User: The target is a DUF371 domain-containing protein from a Candidatus Woesearchaeota archaeon, and the design is an 88-residue minibinder.

Target: MDKTKHKIQFIAHGHENLLATHPRTFEFTKDKHLTKQGDCIIGVSATFDIDEIKKLGLKDNQKILIEISCNEKSDEITAYYNVGFTNNHEMVIRITDYKDQRTFAVKADKSSLEINRELVEMMKDDKNKIDVLIEKSYL

Starting design: QKKKLTEKQKEKKEFAILFLKIAKDYVIKNNRPYKPEFIKNAEKLIEKMRNVKDEEEFEKLVENVEDFGYDVGFGKEMTIDDFMKMVQ

A model of the two together, with the target as the first chain:
């Protein structure tokens, strides 16, 4: 009997240059370096794995819930999965409907600018771990 | 009934196509990461712009063009309207 996986979990890390001020996207990256020019980045040294994401079996445009937490602060974002997501280095979430190989999800209800600012303040410390949970939204 | 493009939108479409051609050349000249994918994506957006018939779809495509520009590092925070003003 197989208990199907309904959730994806990964970790990212904070960074002193993390601004989270991009009005159209937010992004997790496996890079450890971040300058203030990367204003869509909300986590570095991310541990997501495209093979694990594919095992969830999400259909194109499946509504998903993205829960982000750091140091007891949290936020939730809804968006729609892009089956064309194939990049194992950068994970982009967009408020528009633009899909490319780096685009994990589209039609998000929040960009990096709209993510809870108390959570973002916790994300500016490189000693802090950022927990990311992604699951199907049943609404 | 879906609304057709206005004359202002038809003009803006031509500038969005120009923006994409310049952004594609920028990707090539600067050897940007994911260069083959970015080139293909630019060409796909150009084709969509050439074929768009309705106002709502056009405005969504403009947003996609702007996302593409930001992704490749060309024209940070530049709208197509900003681009039109710059080149005129």

How does the binder sit?

Advisor: Binder helix 3 lies along a mostly loop-built surface, with D67 pairing with target R24 and R94, and D71 with target R94 and R102. From helix 2, E37 touches target Q101 and L45 meets target Y98. All structures and outcomes here are predictions, not laboratory measurements. Each mutant is compared with the reference, the best design so far.

User: Does E63L/Y70G make the binder less effective?

Advisor: Yes, it is predicted to be less effective. In helix 3, position 63 loses its backbone hydrogen bond to target R24 and only grazes target T96. Glycine at 70 gives up the tyrosine's contact with target H22 and hydrogen bond to target D39. Either mutation could be responsible.

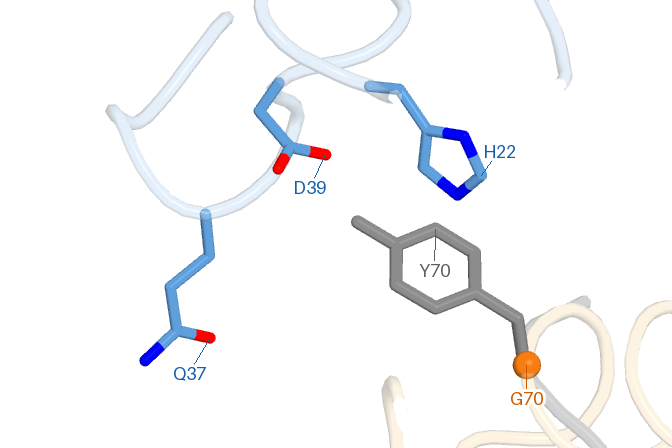
Y70G near target H22, Q37 and D39, with the old side chain gray, the new one orange and target residues blue. The close-ups each come from a single predicted structure, whose polar contacts are dashed; some don't hold up in repeat predictions, and the text doesn't count them.

User: Does L45Y help, hurt or do neither?

Advisor: It hurts badly in the prediction. Leucine rests against target Y98, whereas the tyrosine mutant cannot be placed reliably. The larger, more polar ring may fit poorly there.

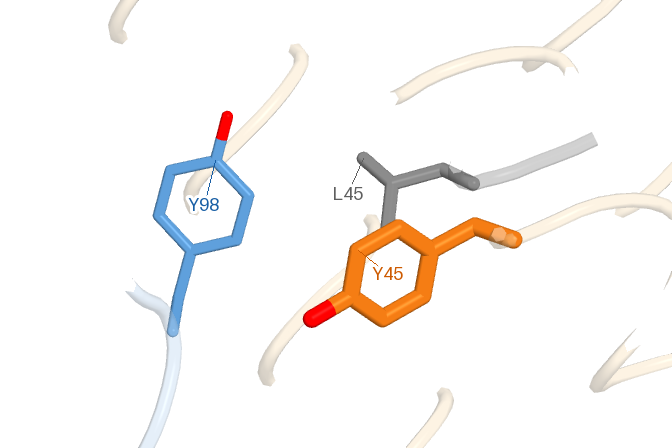
L45Y beside target Y98.

User: Is D71E enhancing, neutral or detrimental for affinity?

Advisor: Strongly detrimental, as modelled. The aspartate bridges target R94 and R102 while lying near the like-charged target D100. Glutamate keeps the charge, yet no dependable binding arrangement emerges, which suggests that side-chain length matters here.

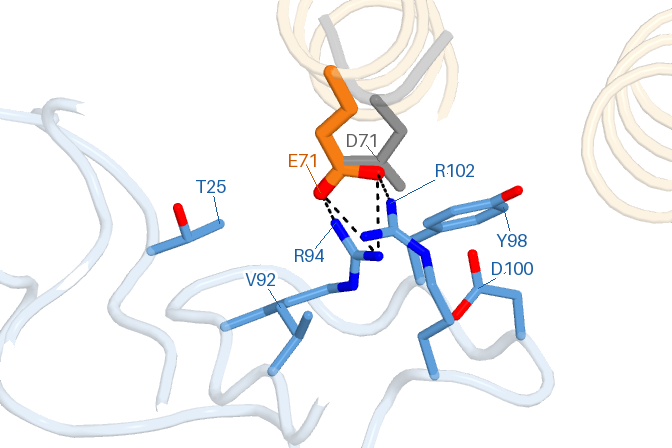
D71E among target V92, R94, Y98, D100 and R102.

User: Does E63F weaken binding?

Advisor: Yes, weaker binding is expected. The backbone hydrogen bond to target R24 survives, so the contacts don't explain the decline.

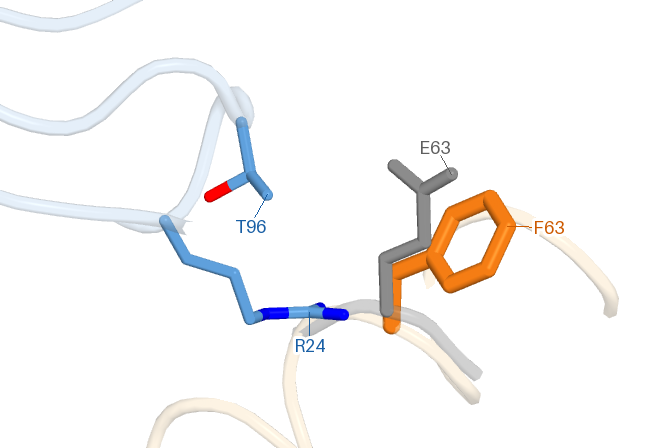
E63F near target R24 and T96.

User: How would you rate E37M?

Advisor: It is predicted to help, and becomes the reference. Glutamate touches target Q101, while methionine reaches target R102 too. Its flexible, nonpolar chain probably suits the hydrocarbon portions of those long side chains.

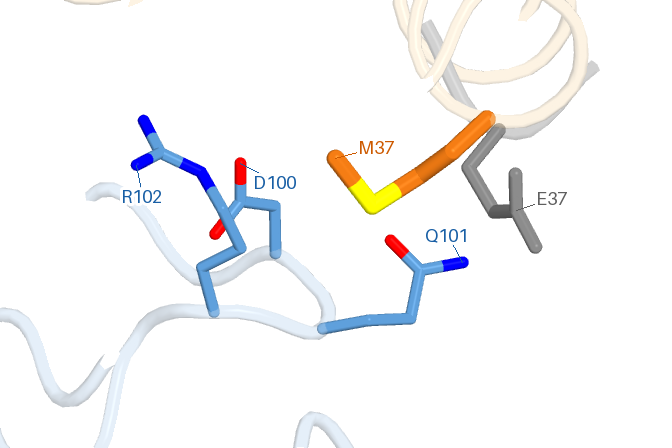
E37M beside target D100, Q101 and R102.

User: How would you classify K76G?

Advisor: Roughly neutral for computed affinity, so the reference stays. This binder loop lysine loses its salt bridge to target D39, and binder E63 loses its backbone bond to target R24. Neither appears essential here.

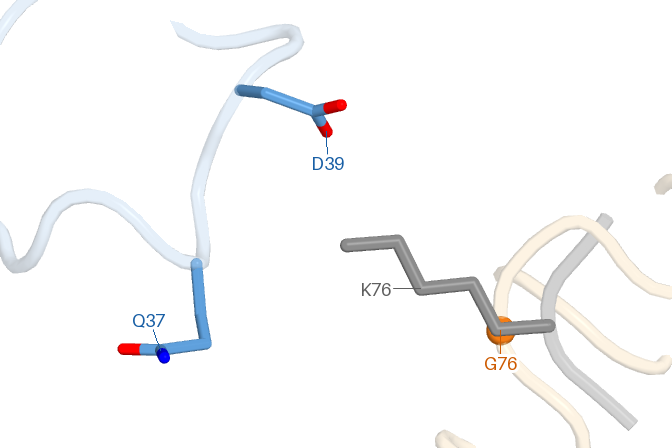
K76G near target Q37 and D39.

User: Is the binder less effective with E63I?

Advisor: Yes, far less, according to the prediction. Isoleucine leans on target T96, but the backbone bond to target R24 disappears. Binder L45 and N64 also lose interactions with target Y98, and binder D67 its bridge to target R94. Branching next to the backbone may shift how helix 3 sits.

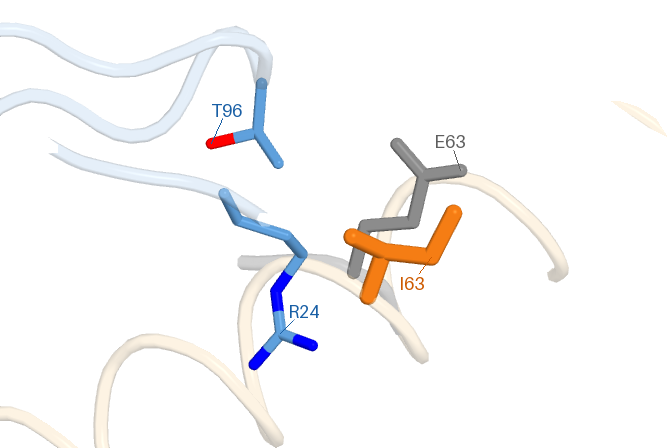
E63I near target R24 and T96.

User: Does N64H help or hurt?

Advisor: It helps in the model and joins E37M in the reference. Asparagine hydrogen-bonds to target D97 and the backbone of target Y98, also touching Y98. Histidine keeps the D97 bond and lies against both residues, and binder K60 gains a salt bridge to D97. A ring offering both polarity and a flat face seems to outweigh losing the backbone bond and binder D67's bridge to target R94.

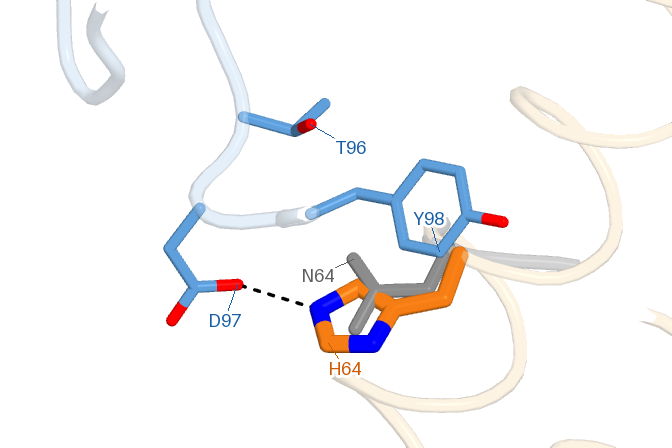
N64H beside target T96, D97 and Y98.

User: What is the effect of F68V/Y70F on affinity?

Advisor: It is predicted to be severely detrimental. In the reference, F68 only brushes target Y98, and Y70 rests on target H22 and R24. The mutant has no trustworthy placement. Lost bulk at 68 or the missing hydroxyl at 70 could matter, but this pair cannot separate them.

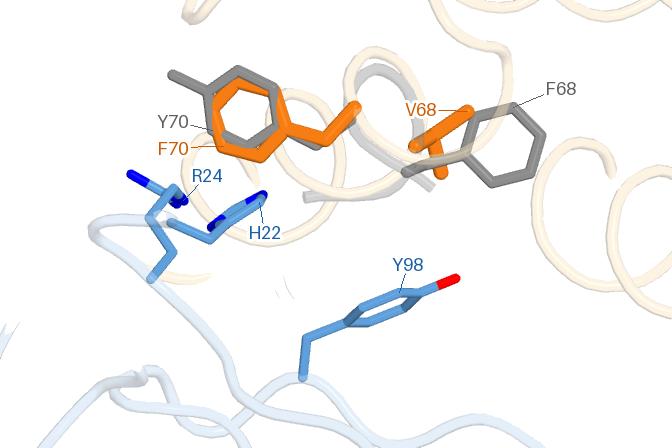
F68V/Y70F laid onto the earlier design's pose, near target H22, R24 and Y98.

User: Does K60H reduce binding?

Advisor: Yes, the model predicts a reduction. In helix 3, lysine's salt bridge to target D97 becomes a hydrogen bond and close contact, and binder N41 loses its hydrogen bond to target Q101. A mostly uncharged histidine may be a poorer partner for that acid.

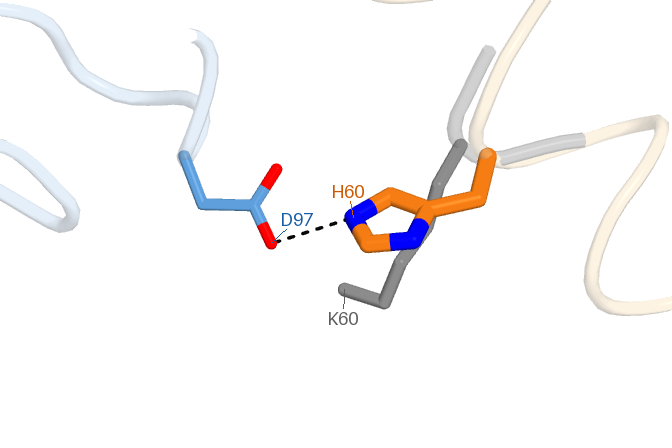
K60H beside target D97.

User: How does D67I/K76E rate?

Advisor: It hurts predicted binding. Isoleucine still contacts target T96 and Y98, but cannot make aspartate's salt bridge to target R24 or hydrogen bond to T96. Position 76 loses its bridge to target D39. Other contacts rearrange, with binder E77 engaging target H22 and R24 and binder L45 leaving target Y98. Since K76G is tolerated, I suspect D67I, though glutamate at 76 could also repel D39.

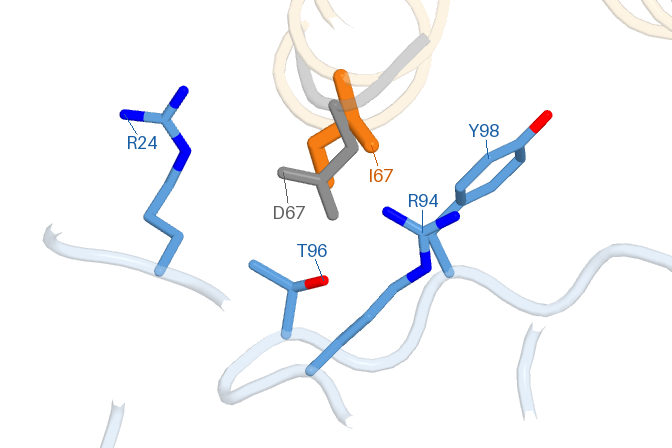
D67I among target R24, R94, T96 and Y98.

User: Where does F38T fall: enhancing, neutral or detrimental?

Advisor: Heavily detrimental, by prediction. This helix 2 phenylalanine only skims target R102, and threonine makes no lasting contact. Binder Y34 and M37 also leave R102, and Y34 leaves target E90, despite a new bridge from binder E66 to target R24. The ring probably supports its neighbours.

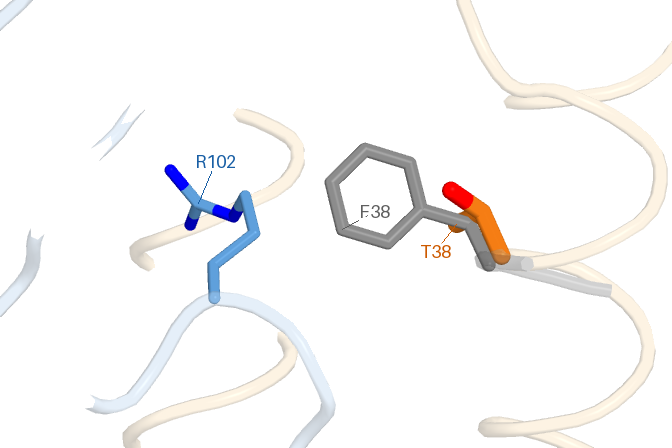
F38T near target R102.

User: On the present reference, does L45Y make the binder less effective?

Advisor: Yes, much less effective in the model. Tyrosine touches target Y98 as leucine does, and a few contacts appear elsewhere, but binder N41 loses its bond to target Q101. A poor fit for the larger ring would account for both results at this position.

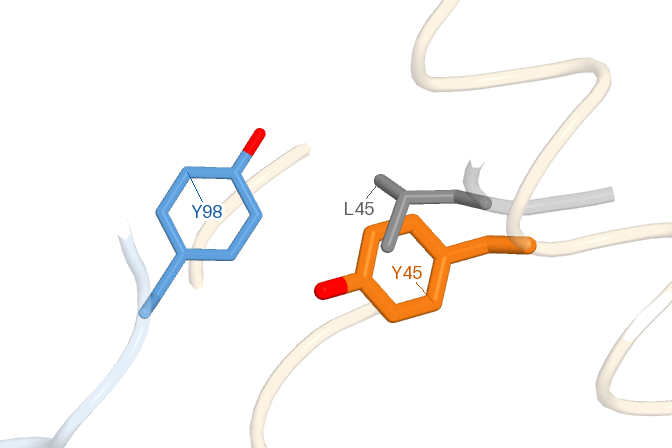
L45Y against target Y98.

User: Is Y34G/E63L helpful, harmful or neutral?

Advisor: Helpful, as computed, and both mutations enter the reference. Glycine removes the binder loop's contacts with target E90 and R102. Leucine keeps the backbone bond to target R24 and removes a negative charge near target D97. Binder E66 gains a bridge to R24 and binder D67 regains target R94, while binder K60 loses its bridge to D97. Relieved repulsion may contribute, but other uncharged replacements at 63 fare poorly on earlier references, so neither mutation can take sole credit.

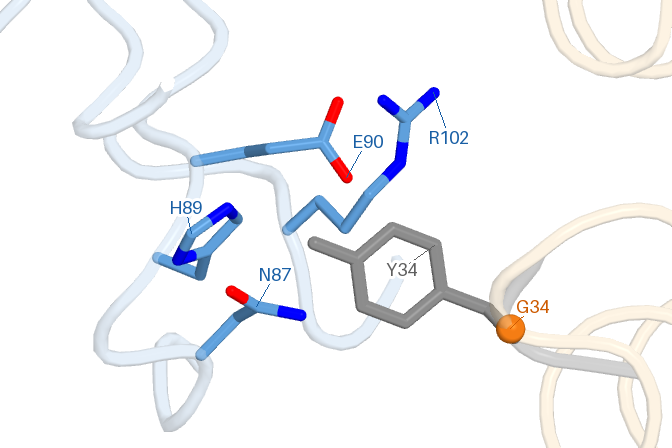
Y34G near target N87, H89, E90 and R102.

User: How would you classify K60Y/D67T?

Advisor: Very detrimental to expected affinity, with no reliable docked arrangement. K60 now hardly reaches target D97, whereas D67 bridges target R24 and R94 and hydrogen-bonds to target T96. Losing that acid is the likelier cause, though the mutations are not separated.

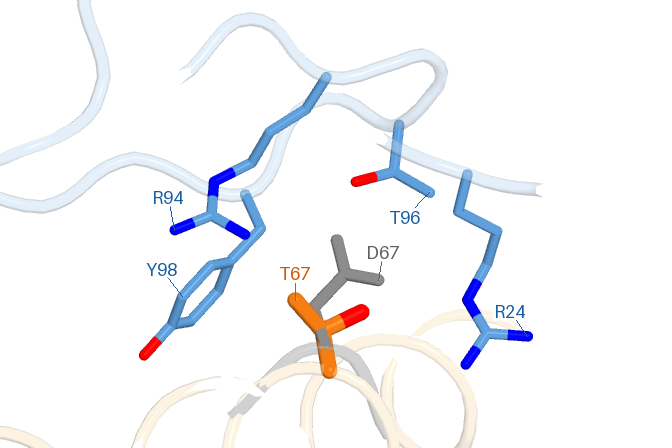
D67T among target R24, R94, T96 and Y98.

User: Does E77G impair binding?

Advisor: No, predicted binding is about equal, and the reference stays. The loop glutamate lies near the like-charged target D39, while glycine has no stable contact. Any repulsion there seems minor.

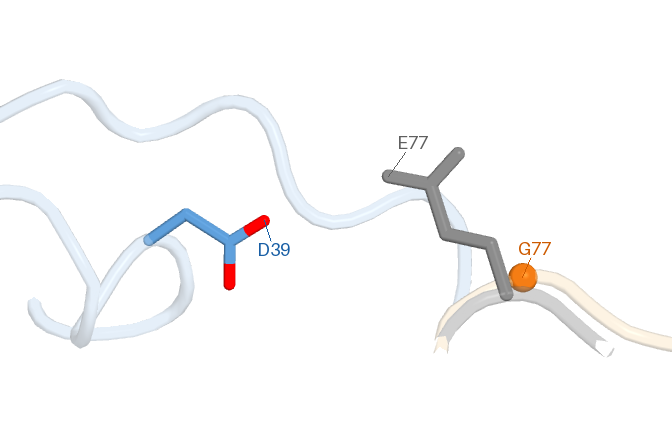
E77G near target D39.

User: Which design is best overall?

Advisor: The one carrying Y34G/E37M/E63L/N64H, which has a confidently modelled interface and is predicted to bind far better than the start.

Final design: QKKKLTEKQKEKKEFAILFLKIAKDYVIKNNRPGKPMFIKNAEKLIEKMRNVKDEEEFEKLVLHVEDFGYDVGFGKEMTIDDFMKMVQ

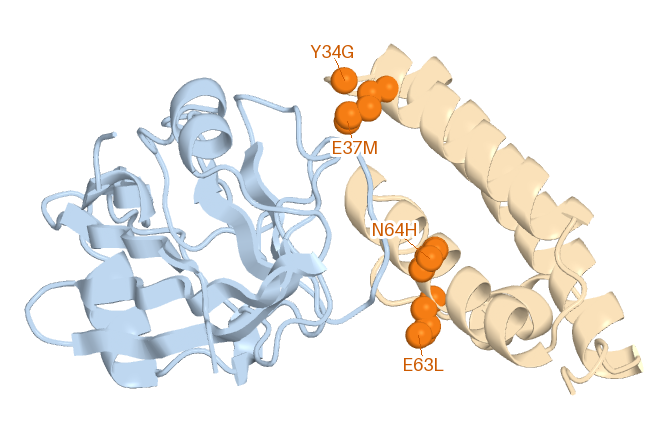
The final complex, with the target pale blue, the binder pale orange and side chains that differ from the start as orange spheres.

User: What does this target want from a binder?

Advisor: The predictions favor acids along helix 3 facing the target's arginines: binder E66 and D67 for R24, D67 and D71 for R94, and D71 for R102. Around them, they favor histidine at 64 against target D97 and Y98, leucine at 45 against Y98, and methionine at 37 with phenylalanine at 38 by target R102. Binder Y70 covers target H22 and R24, though its contribution is never isolated. Leucine at 63 is favored only alongside glycine at 34, and positions 76 and 77 each tolerate glycine.

The predictions argue against lengthening D71, tyrosine at 45, threonine at 38, histidine at 60, and isoleucine or phenylalanine at 63. Paired mutations also suggest keeping the acid at 67 and leaving F68 and Y70 intact.